# Lecture Notes: Building an Antibody Interface on a Lysine-Rich Surface

The target is a methyltransferase type 11 protein from Bacteroidota, perhaps only one domain of it. The binder is an antibody Fv, a heavy and a light variable domain. Every structure here, and every verdict on binding, is computed; nothing has been measured in a laboratory.

Target sequence: MKTVLVFKTSISKKSHIKTVKPFLNNLITKNEYWNFDLEDCDNILRVETQELKADSICKILNNQGFYCEELY

Starting design, the first current lead: VH: DVQLQESGPSLVKPSQTLSLTCSVTGDSSGYLKVSWIRKFPGNRLEYMGYVFYDGDTDYNPSLKSRISITRDTSKNQYYLDLNSVTTEDTATYYCANLPPDYWGQGTLVTVSA VL: DIVLTQSPATLSVTPGNSVSLSCRASQSVSFILHWYQQKSHESPRLLIKFAKQLMSGIPSRFSGSGSGTDFTLSINSVETEDFGMYFCQQSYSDPDTFGGGTKLEIK

Folding the sequences together gives this model.
């Protein structure tokens, strides 16, 4: 069963997404998805996943110098 | 710990190209992004641009016609070229990671005829 | 470009007193604002990232607050080593920009 993990981030522009995209794509499987909502004031990342942990996702962003905090 | 150090000429003539090198040691992550920031006389700081670990760049639009930031993956060195300098480009130049929690010592470059 | 206006330009303080430094953005930068200290003949040092997150090794007398357009750096019980320049910086919108700085000096 898939769940949706939600994160507050400092990803605020398209060049930031370009930076993290290869690492996020390498982390997920073909039936998992991610997207950023840059119109939200918290710069939301949503990840639809079966088994990924929030810490693994935040590590990806933190390694690239971005803020990442799981919501909920 | 990551260490950065700028090197290059301290005096450049107007219309020439300013070329600086940032040498980096201690980066065990392989994810370091290097930025260039300059401080003008009078304490104004200006972000110039950065280069990613994969070679992609993002430049301050005010400099985009004159700036090039590149890297040498084998030497762990990062380069700033600023073309067609004027006396208004006189500043202390820093390289830093991004977010800039590690900074080089800075190098003063004077542009003078 | 987002303009960051720091005030006051100079702040004179007796060691032991507390101070607050202001950074105001011309448009919202969310929480993506950072504070630096620069002493004479030194490189800038990152004190606080993302408005409130104190960097490792920075004394707890430093703190940050604010979001959107109004941000504050607070120093409780200023010590003699705290004198110098303080800059805010936003990395929310291109290009990254810095404030004009506040000079903290001994009264």
């Amino acid at each position: 069963m898939k769940t949706v993990l939600v994160f507050k981030t400092s990803i605020s522009k398209k060049s930031h997404i370009k930076t993290v995209k290869p690492f996020l794509n390498n982390l997920i499987t073909k039936n998992e998805y991610w997207n950023f909502d840059l119109e939200d004031c918290d710069n939301i990342l949503r990840v639809e996943t079966q088994e990924l942990k929030a810490d693994s996702i935040c590590k990806i962003l933190n390694n690239q110098g971005f803020y990442c905090e799981e919501l909920y | 710990d990551v260490q950065l150090q700028e090197s290059g000429p301290s005096l450049v003539k107007p219309s020439q190209t300013l070329s600086l090198t940032c040498s980096v040691t201690g980066d065990s992550s392989g994810y370091l992004k290097v930025s260039w920031i300059r401080k003008f006389p009078g304490n104004r700081l200006e972000y110039m641009g950065y280069v990613f670990y994969d070679g992609d760049t993002d430049y301050n639009p005010s400099l985009k016609s004159r700036i090039s930031i590149t890297r040498d993956t084998s030497k762990n060195q990062y380069y700033l070229d600023l073309n067609s300098v004027t006396t208004e480009d006189t500043a202390t130049y820093y390289c830093a990671n991004l977010p800039p929690d590690y900074w080089g010592q800075g190098t003063l470059v004077t542009v003078s005829a | 470009d987002i303009v960051l206006t720091q005030s006051p330009a100079t702040l004179s303080v007796t060691p032991g007193n507390s101070v607050s430094l202001s950074c105001r953005a011309s448009q919202s930068v969310s929480f993506i604002l950072h504070w630096y200290q620069q002493k004479s003949h030194e490189s800038p040092r990152l004190l606080i990232k993302f408005a409130k997150q104190l960097m490792s090794g920075i004394p707890s007398r430093f703190s940050g607050s604010g979001s959107g357009t109004d941000f504050t750096l607070s120093i409780n019980s200023v010590e003699t080593e705290d004198f110098g320049m303080y800059f805010c910086q936003q990395s929310y919108s291109d290009p990254d920009t810095f404030g004009g700085g506040t000079k903290l000096e001994i009264k």

Residues are numbered sequentially along each chain. The site poses a mixed chemical problem. Lys8, Lys13 and Lys18 bring positive charge, Phe23, Phe66 and Tyr67 offer aromatic surface, and between them lie small polar residues such as Ser10, Ser12 and Thr19. A binder has to answer charge in some places and cover greasy surface in others. Each variant below is compared with the current lead and replaces it only if it scores higher.

## 1. Heavy Tyr31 and heavy Asp56

This variant carries glycine in place of heavy Tyr31 and serine in place of heavy Asp56. It scores level with the current lead, which stays as it is. In the lead, Tyr31 in CDR-H1 lies against target Phe23 and Asn63, while Asp56 in CDR-H2 forms a salt bridge with target Lys18. Gly31 has no side chain to reach the target, and Ser56 keeps only a hydrogen bond to Lys18. Heavy Lys33 also loses its hydrogen bond to the backbone of Gln64. The contacts look poorer, yet the prediction hardly moves, and they do not explain why.

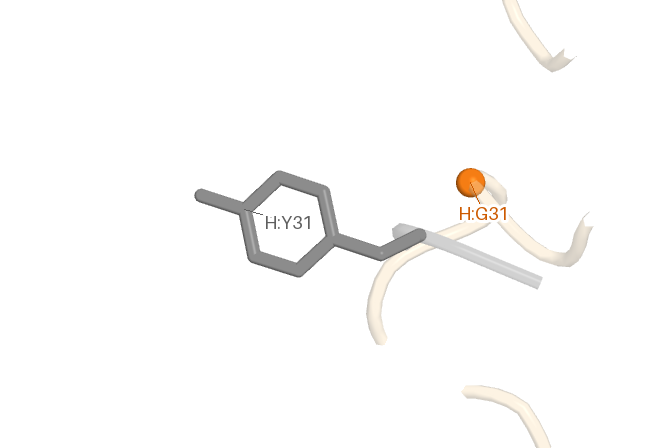
Close-up of glycine in place of heavy Tyr31, with the old side chain gray and the new one orange; no target residue is close enough to be drawn. The close-ups each come from a single predicted structure, whose polar contacts are dashed; the text counts only contacts that most of the models share.

## 2. Heavy Lys33

The substitution is proline in place of heavy Lys33, in CDR-H1. Predicted affinity is essentially unchanged, and the lead is kept. The lysine side chain hydrogen-bonds to the backbone of target Gln64. Proline cannot do that, but it rests against Thr19, and heavy Tyr31 now also touches Pro22. A plausible reading is that the new nonpolar contacts offset the lost hydrogen bond.

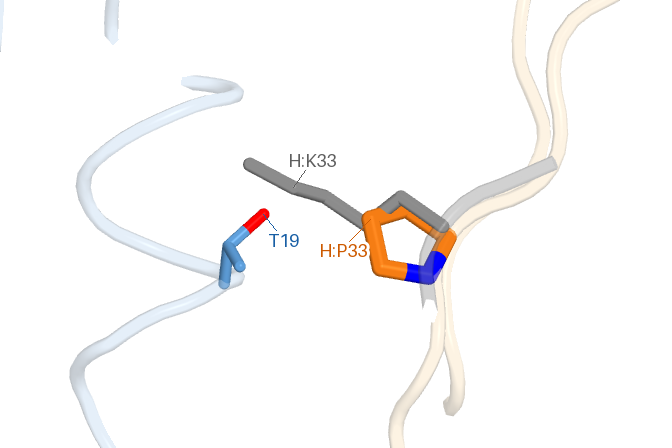
Close-up of proline in place of heavy Lys33, with target Thr19 drawn.

## 3. Light Gln53

Here arginine stands in place of light Gln53, in CDR-L2. The variant scores about the same as the current lead, which does not change. Gln53 only grazes target Tyr67, and Arg53 makes no lasting contact at all. Two hydrogen bonds to target backbone disappear elsewhere, from heavy Lys33 to Gln64 and from light Ser30 to Cys41. Since Gln53 contributes so little, a small effect is perhaps to be expected.

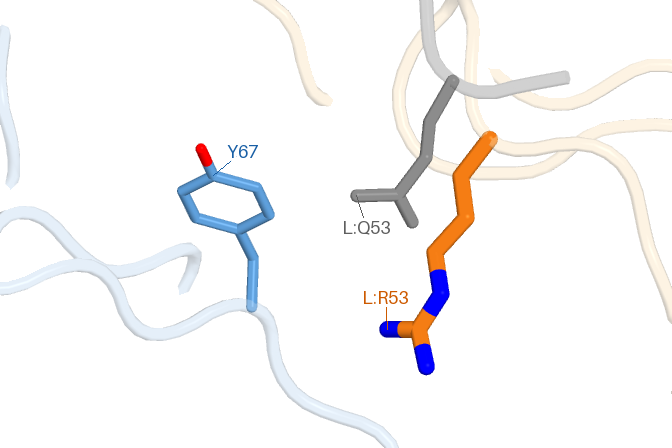
Close-up of arginine in place of light Gln53, with target Tyr67 drawn.

## 4. Heavy Phe52, first substitution

Leucine in place of heavy Phe52, in CDR-H2, leaves predicted affinity where it was, so the lead stands. The phenylalanine lies against target Thr19. With leucine the whole pose shifts, and the new side chain meets Ser15 and Lys18 instead. Some contacts are gained, such as heavy Pro99 against Gln64, and others are lost, including that of light Phe31 with Lys8. Leucine is still a sizeable nonpolar residue, which may be why the swap is tolerated.

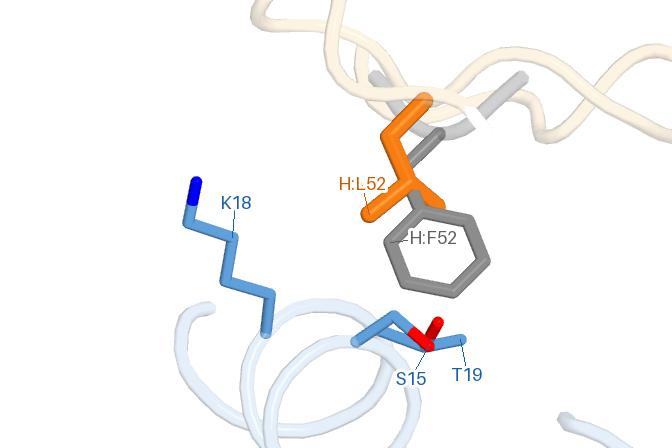
Close-up of leucine in place of heavy Phe52, with target Ser15, Lys18 and Thr19 drawn.

## 5. Light Phe31

The substitution is tyrosine in place of light Phe31, in CDR-L1. It scores far below the current lead and is dropped. Phe31 sits among target Lys8, Thr9, Ser10 and Tyr67, one of the broadest contacts in the interface. The model for Tyr31 is too uncertain to say which contacts survive. Tyrosine differs only by a hydroxyl group, so the likely inference is that this spot has little room for extra size or polarity.

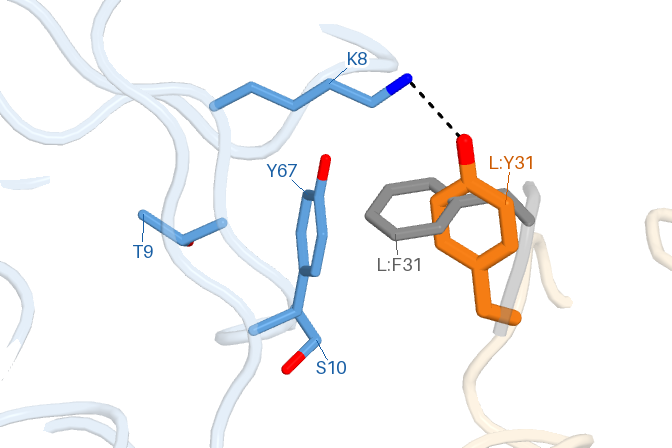
Close-up of tyrosine in place of light Phe31, with target Lys8, Thr9, Ser10 and Tyr67 drawn.

## 6. Heavy Phe52, second substitution

Now lysine takes the place of heavy Phe52. Predicted affinity decreases, and the lead remains. The phenylalanine's contact with target Thr19 is the one at stake, and no reliable pose shows what Lys52 does instead. Leucine was tolerated here, so the positive charge, brought close to target Lys18, is a reasonable suspect.

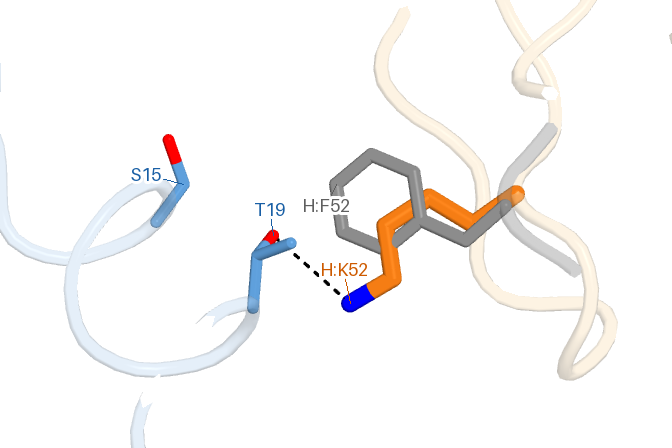
Close-up of lysine in place of heavy Phe52, with target Ser15 and Thr19 drawn.

## 7. Light Ile32

With leucine in place of light Ile32, in CDR-L1, the variant scores far below the current lead, which is retained. Ile32 lies against target Ser10, and the placement of Leu32 cannot be trusted. The two side chains are equally nonpolar and contain the same atoms, differing only in where they branch. Shape is therefore the probable issue.

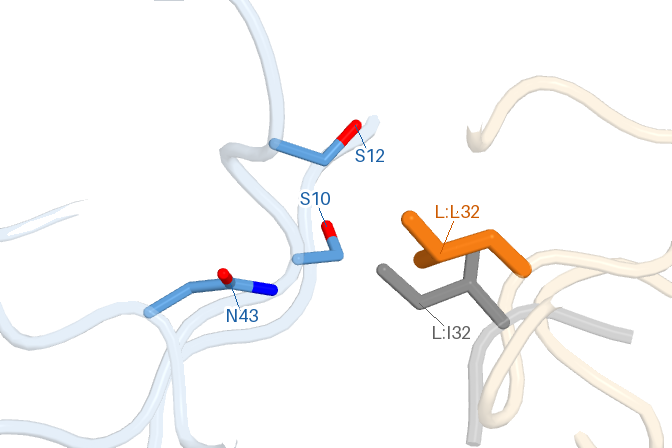
Close-up of leucine in place of light Ile32, with target Ser10, Ser12 and Asn43 drawn.

## 8. Light Ser91

The substitution is leucine in place of light Ser91, in CDR-L3. Predicted affinity is higher, so Leu91 is carried forward in a new current lead. Ser91 merely skims target Ser12, Lys13 and His16. Leu91 gains a hydrogen bond to Ser12, but through its own backbone, not its new side chain. Heavy Ser29 now reaches Phe23, heavy Tyr31 reaches Pro22 and heavy Tyr53 reaches Lys18, while the hydrogen bonds of heavy Lys33 and light Ser30 are lost. The gain may come from this wider resettling, but the contacts do not settle it.

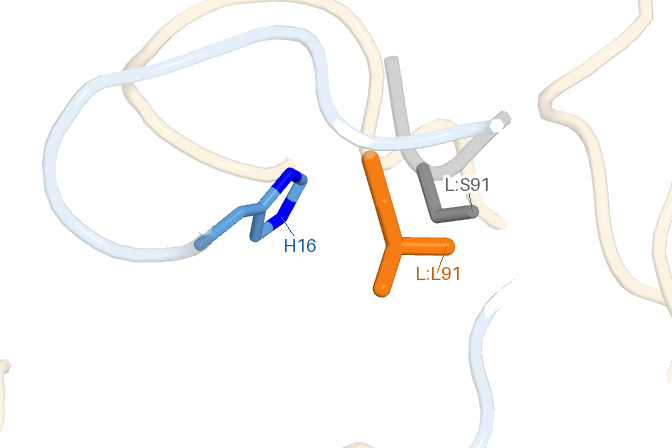
Close-up of leucine in place of light Ser91, with target His16 drawn.

## 9. Light Gln53 and light Asp94

This variant has glutamate in place of light Gln53 and glutamate in place of light Asp94. It scores far below the current lead, which is unchanged. In the lead, Gln53 lies against target Tyr67, and Asp94 in CDR-L3 forms a salt bridge with Lys13. Neither glutamate is placed with any confidence. Glu94 keeps the negative charge but is longer, so a matching charge alone does not rescue the pair. Which of the two changes does the harm cannot be told.

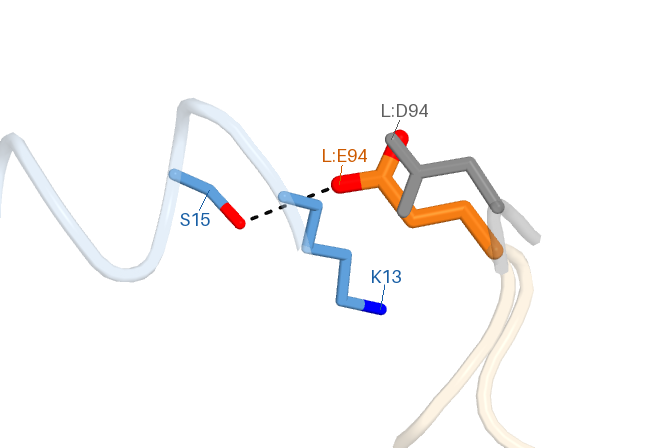
Close-up of glutamate in place of light Asp94, with target Lys13 and Ser15 drawn.

## 10. Heavy Pro99 and heavy Pro100

Two neighbours in CDR-H3 change together: glutamate in place of heavy Pro99 and glutamine in place of heavy Pro100. The variant scores above the current lead, and both substitutions are carried forward. Pro99 touches target Gly65 and Phe66, and Glu99 keeps the contact with Phe66. Pro100 has only a glancing contact, whereas the Gln100 side chain hydrogen-bonds to the backbone of Asn63 and lies against Gln64. Light Lys49 also gains a hydrogen bond to the backbone of Gly65, although heavy Tyr53 loses its contacts with Lys18. A polar side chain that can pair with exposed backbone is a sensible explanation, but the credit belongs to the pair.

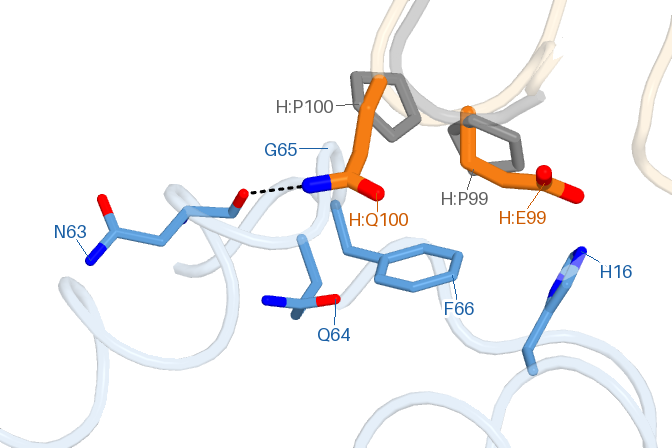
Close-up of glutamate in place of heavy Pro99 and glutamine in place of heavy Pro100, with target His16, Asn63, Gln64, Gly65 and Phe66 drawn.

## 11. Heavy Tyr50 and heavy Phe52

Arginine in place of heavy Tyr50 is combined with threonine in place of heavy Phe52, both in CDR-H2. Predicted affinity is far lower, and the lead holds. Phe52 now covers target Ser15, Lys18 and Thr19, with Tyr50 just brushing Ser15. The variant's own contacts are not modelled reliably. Together the changes remove aromatic bulk and add positive charge near a lysine, and either could be to blame.

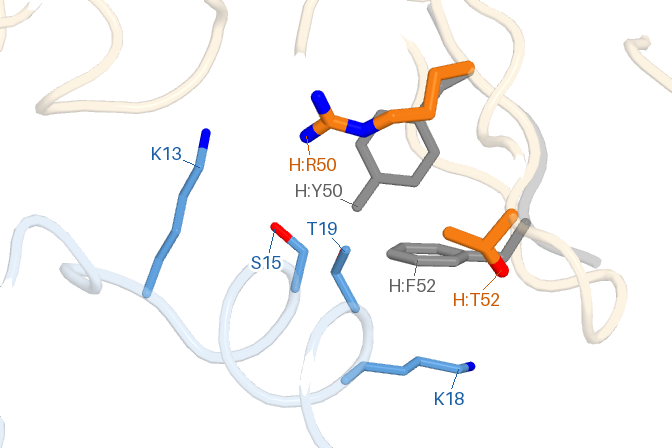
Close-up of threonine in place of heavy Phe52 and arginine in place of heavy Tyr50, with target Lys13, Ser15, Lys18 and Thr19 drawn.

## 12. Light Tyr92

Histidine in place of light Tyr92, in CDR-L3, makes no real difference to predicted affinity, and the lead is kept. Both residues lie against target Ser12 and hydrogen-bond to it through their own backbone. That bond does not depend on the side chain's identity, which fits the flat result.

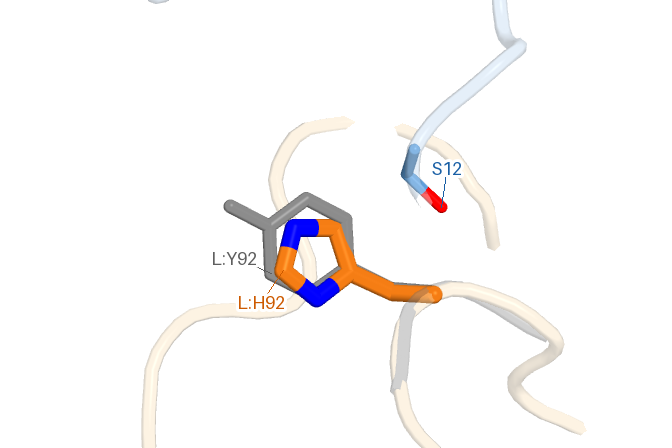
Close-up of histidine in place of light Tyr92, with target Ser12 drawn.

## 13. Heavy Tyr31

The substitution is asparagine in place of heavy Tyr31. It scores below the current lead, so Tyr31 stays. The tyrosine lies against target Pro22 and Phe23; the smaller, polar asparagine scarcely reaches Phe23, and heavy Ser29 loses its contact there too. Lost aromatic cover is a tempting reason, but glycine, paired with another change in an earlier lead, lost such contact at little predicted cost. The explanation remains tentative.

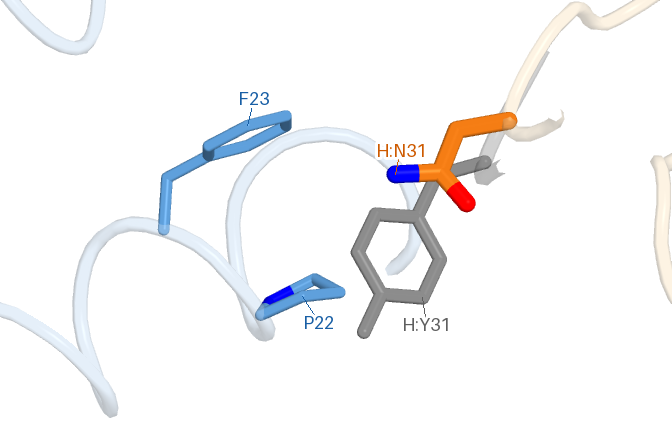
Close-up of asparagine in place of heavy Tyr31, with target Pro22 and Phe23 drawn.

## 14. Heavy Glu99

With arginine in place of heavy Glu99, predicted affinity drops sharply, and the lead keeps its glutamate. Arg99 still lies against target Phe66 and even gains a hydrogen bond to His16. Against that, light Phe31 and Phe50 let go of Ser10, and light Lys49 loses its bond to the backbone of Gly65. Positive charge on a lysine-rich surface is a likely cause, and a local gain does not make up for the wider losses.

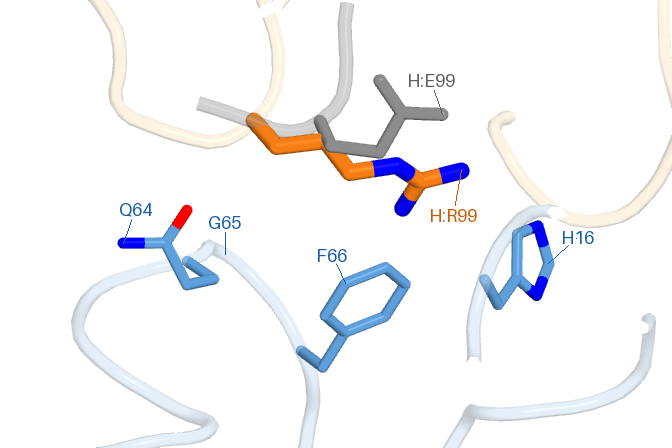
Close-up of arginine in place of heavy Glu99, with target His16, Gln64, Gly65 and Phe66 drawn.

## 15. Light Leu91

Serine in place of light Leu91 restores the residue of the starting design. The variant scores above the current lead and becomes the new one. Leucine and serine alike only skim target Ser12, Lys13 and His16, so the contacts give no reason for the gain. Leucine was favored before the CDR-H3 pair changed, and serine is favored after it, which suggests that the preference depends on the rest of the interface.

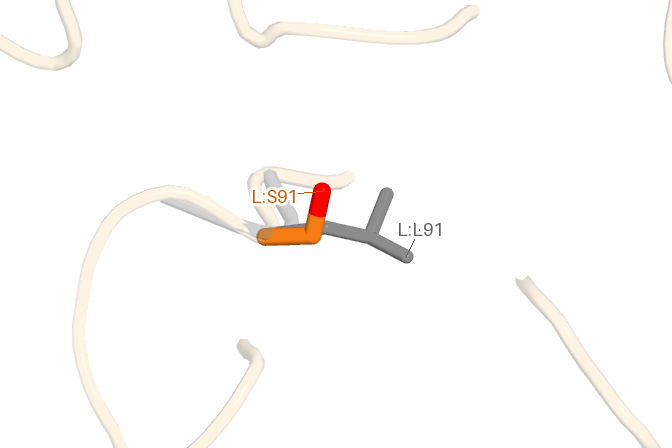
Close-up of serine in place of light Leu91; no target residue is close enough to be drawn.

## The best design

The last lead is the best overall, and it is predicted to bind far better than the starting design. It differs from that design only by Glu99 and Gln100 in the heavy chain.

Best design: VH: DVQLQESGPSLVKPSQTLSLTCSVTGDSSGYLKVSWIRKFPGNRLEYMGYVFYDGDTDYNPSLKSRISITRDTSKNQYYLDLNSVTTEDTATYYCANLEQDYWGQGTLVTVSA VL: DIVLTQSPATLSVTPGNSVSLSCRASQSVSFILHWYQQKSHESPRLLIKFAKQLMSGIPSRFSGSGSGTDFTLSINSVETEDFGMYFCQQSYSDPDTFGGGTKLEIK

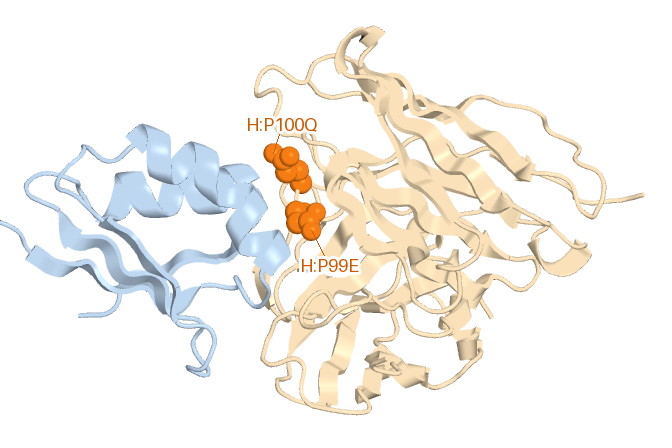
The whole final complex, with the target pale blue, the binder pale orange, and the side chains that differ from the start shown as orange spheres.

## What this target wants from a binder

The predictions favor a snug nonpolar patch on the light chain. Phe31 and Ile32 should stay as they are, since even close relatives score far lower, and Phe50, never varied, covers Ser10, Phe66 and Tyr67 beside them. On the heavy chain, position 52 suits a large nonpolar side chain: phenylalanine or leucine serves, while lysine does not. Tyr31 is the safer choice at its position, though the evidence there is mixed.

The lysines call for acidic partners. Light Asp94 and Asp96 pair with Lys13, and heavy Asp54 and Asp56 with Lys18. Only two of these were varied, each alongside another change, so their individual worth is unproven. In CDR-H3, Glu99 with Gln100 is the favored pair, with Gln100 holding the backbone of Asn63.

Added positive charge is best avoided at heavy positions 52 and 99, although arginine at light position 53 is tolerated. Heavy position 33 and light position 92 each accept the one alternative tried. Light position 91 teaches a final caution: a substitution's predicted value can reverse when its surroundings change, so it is worth testing again in each new lead.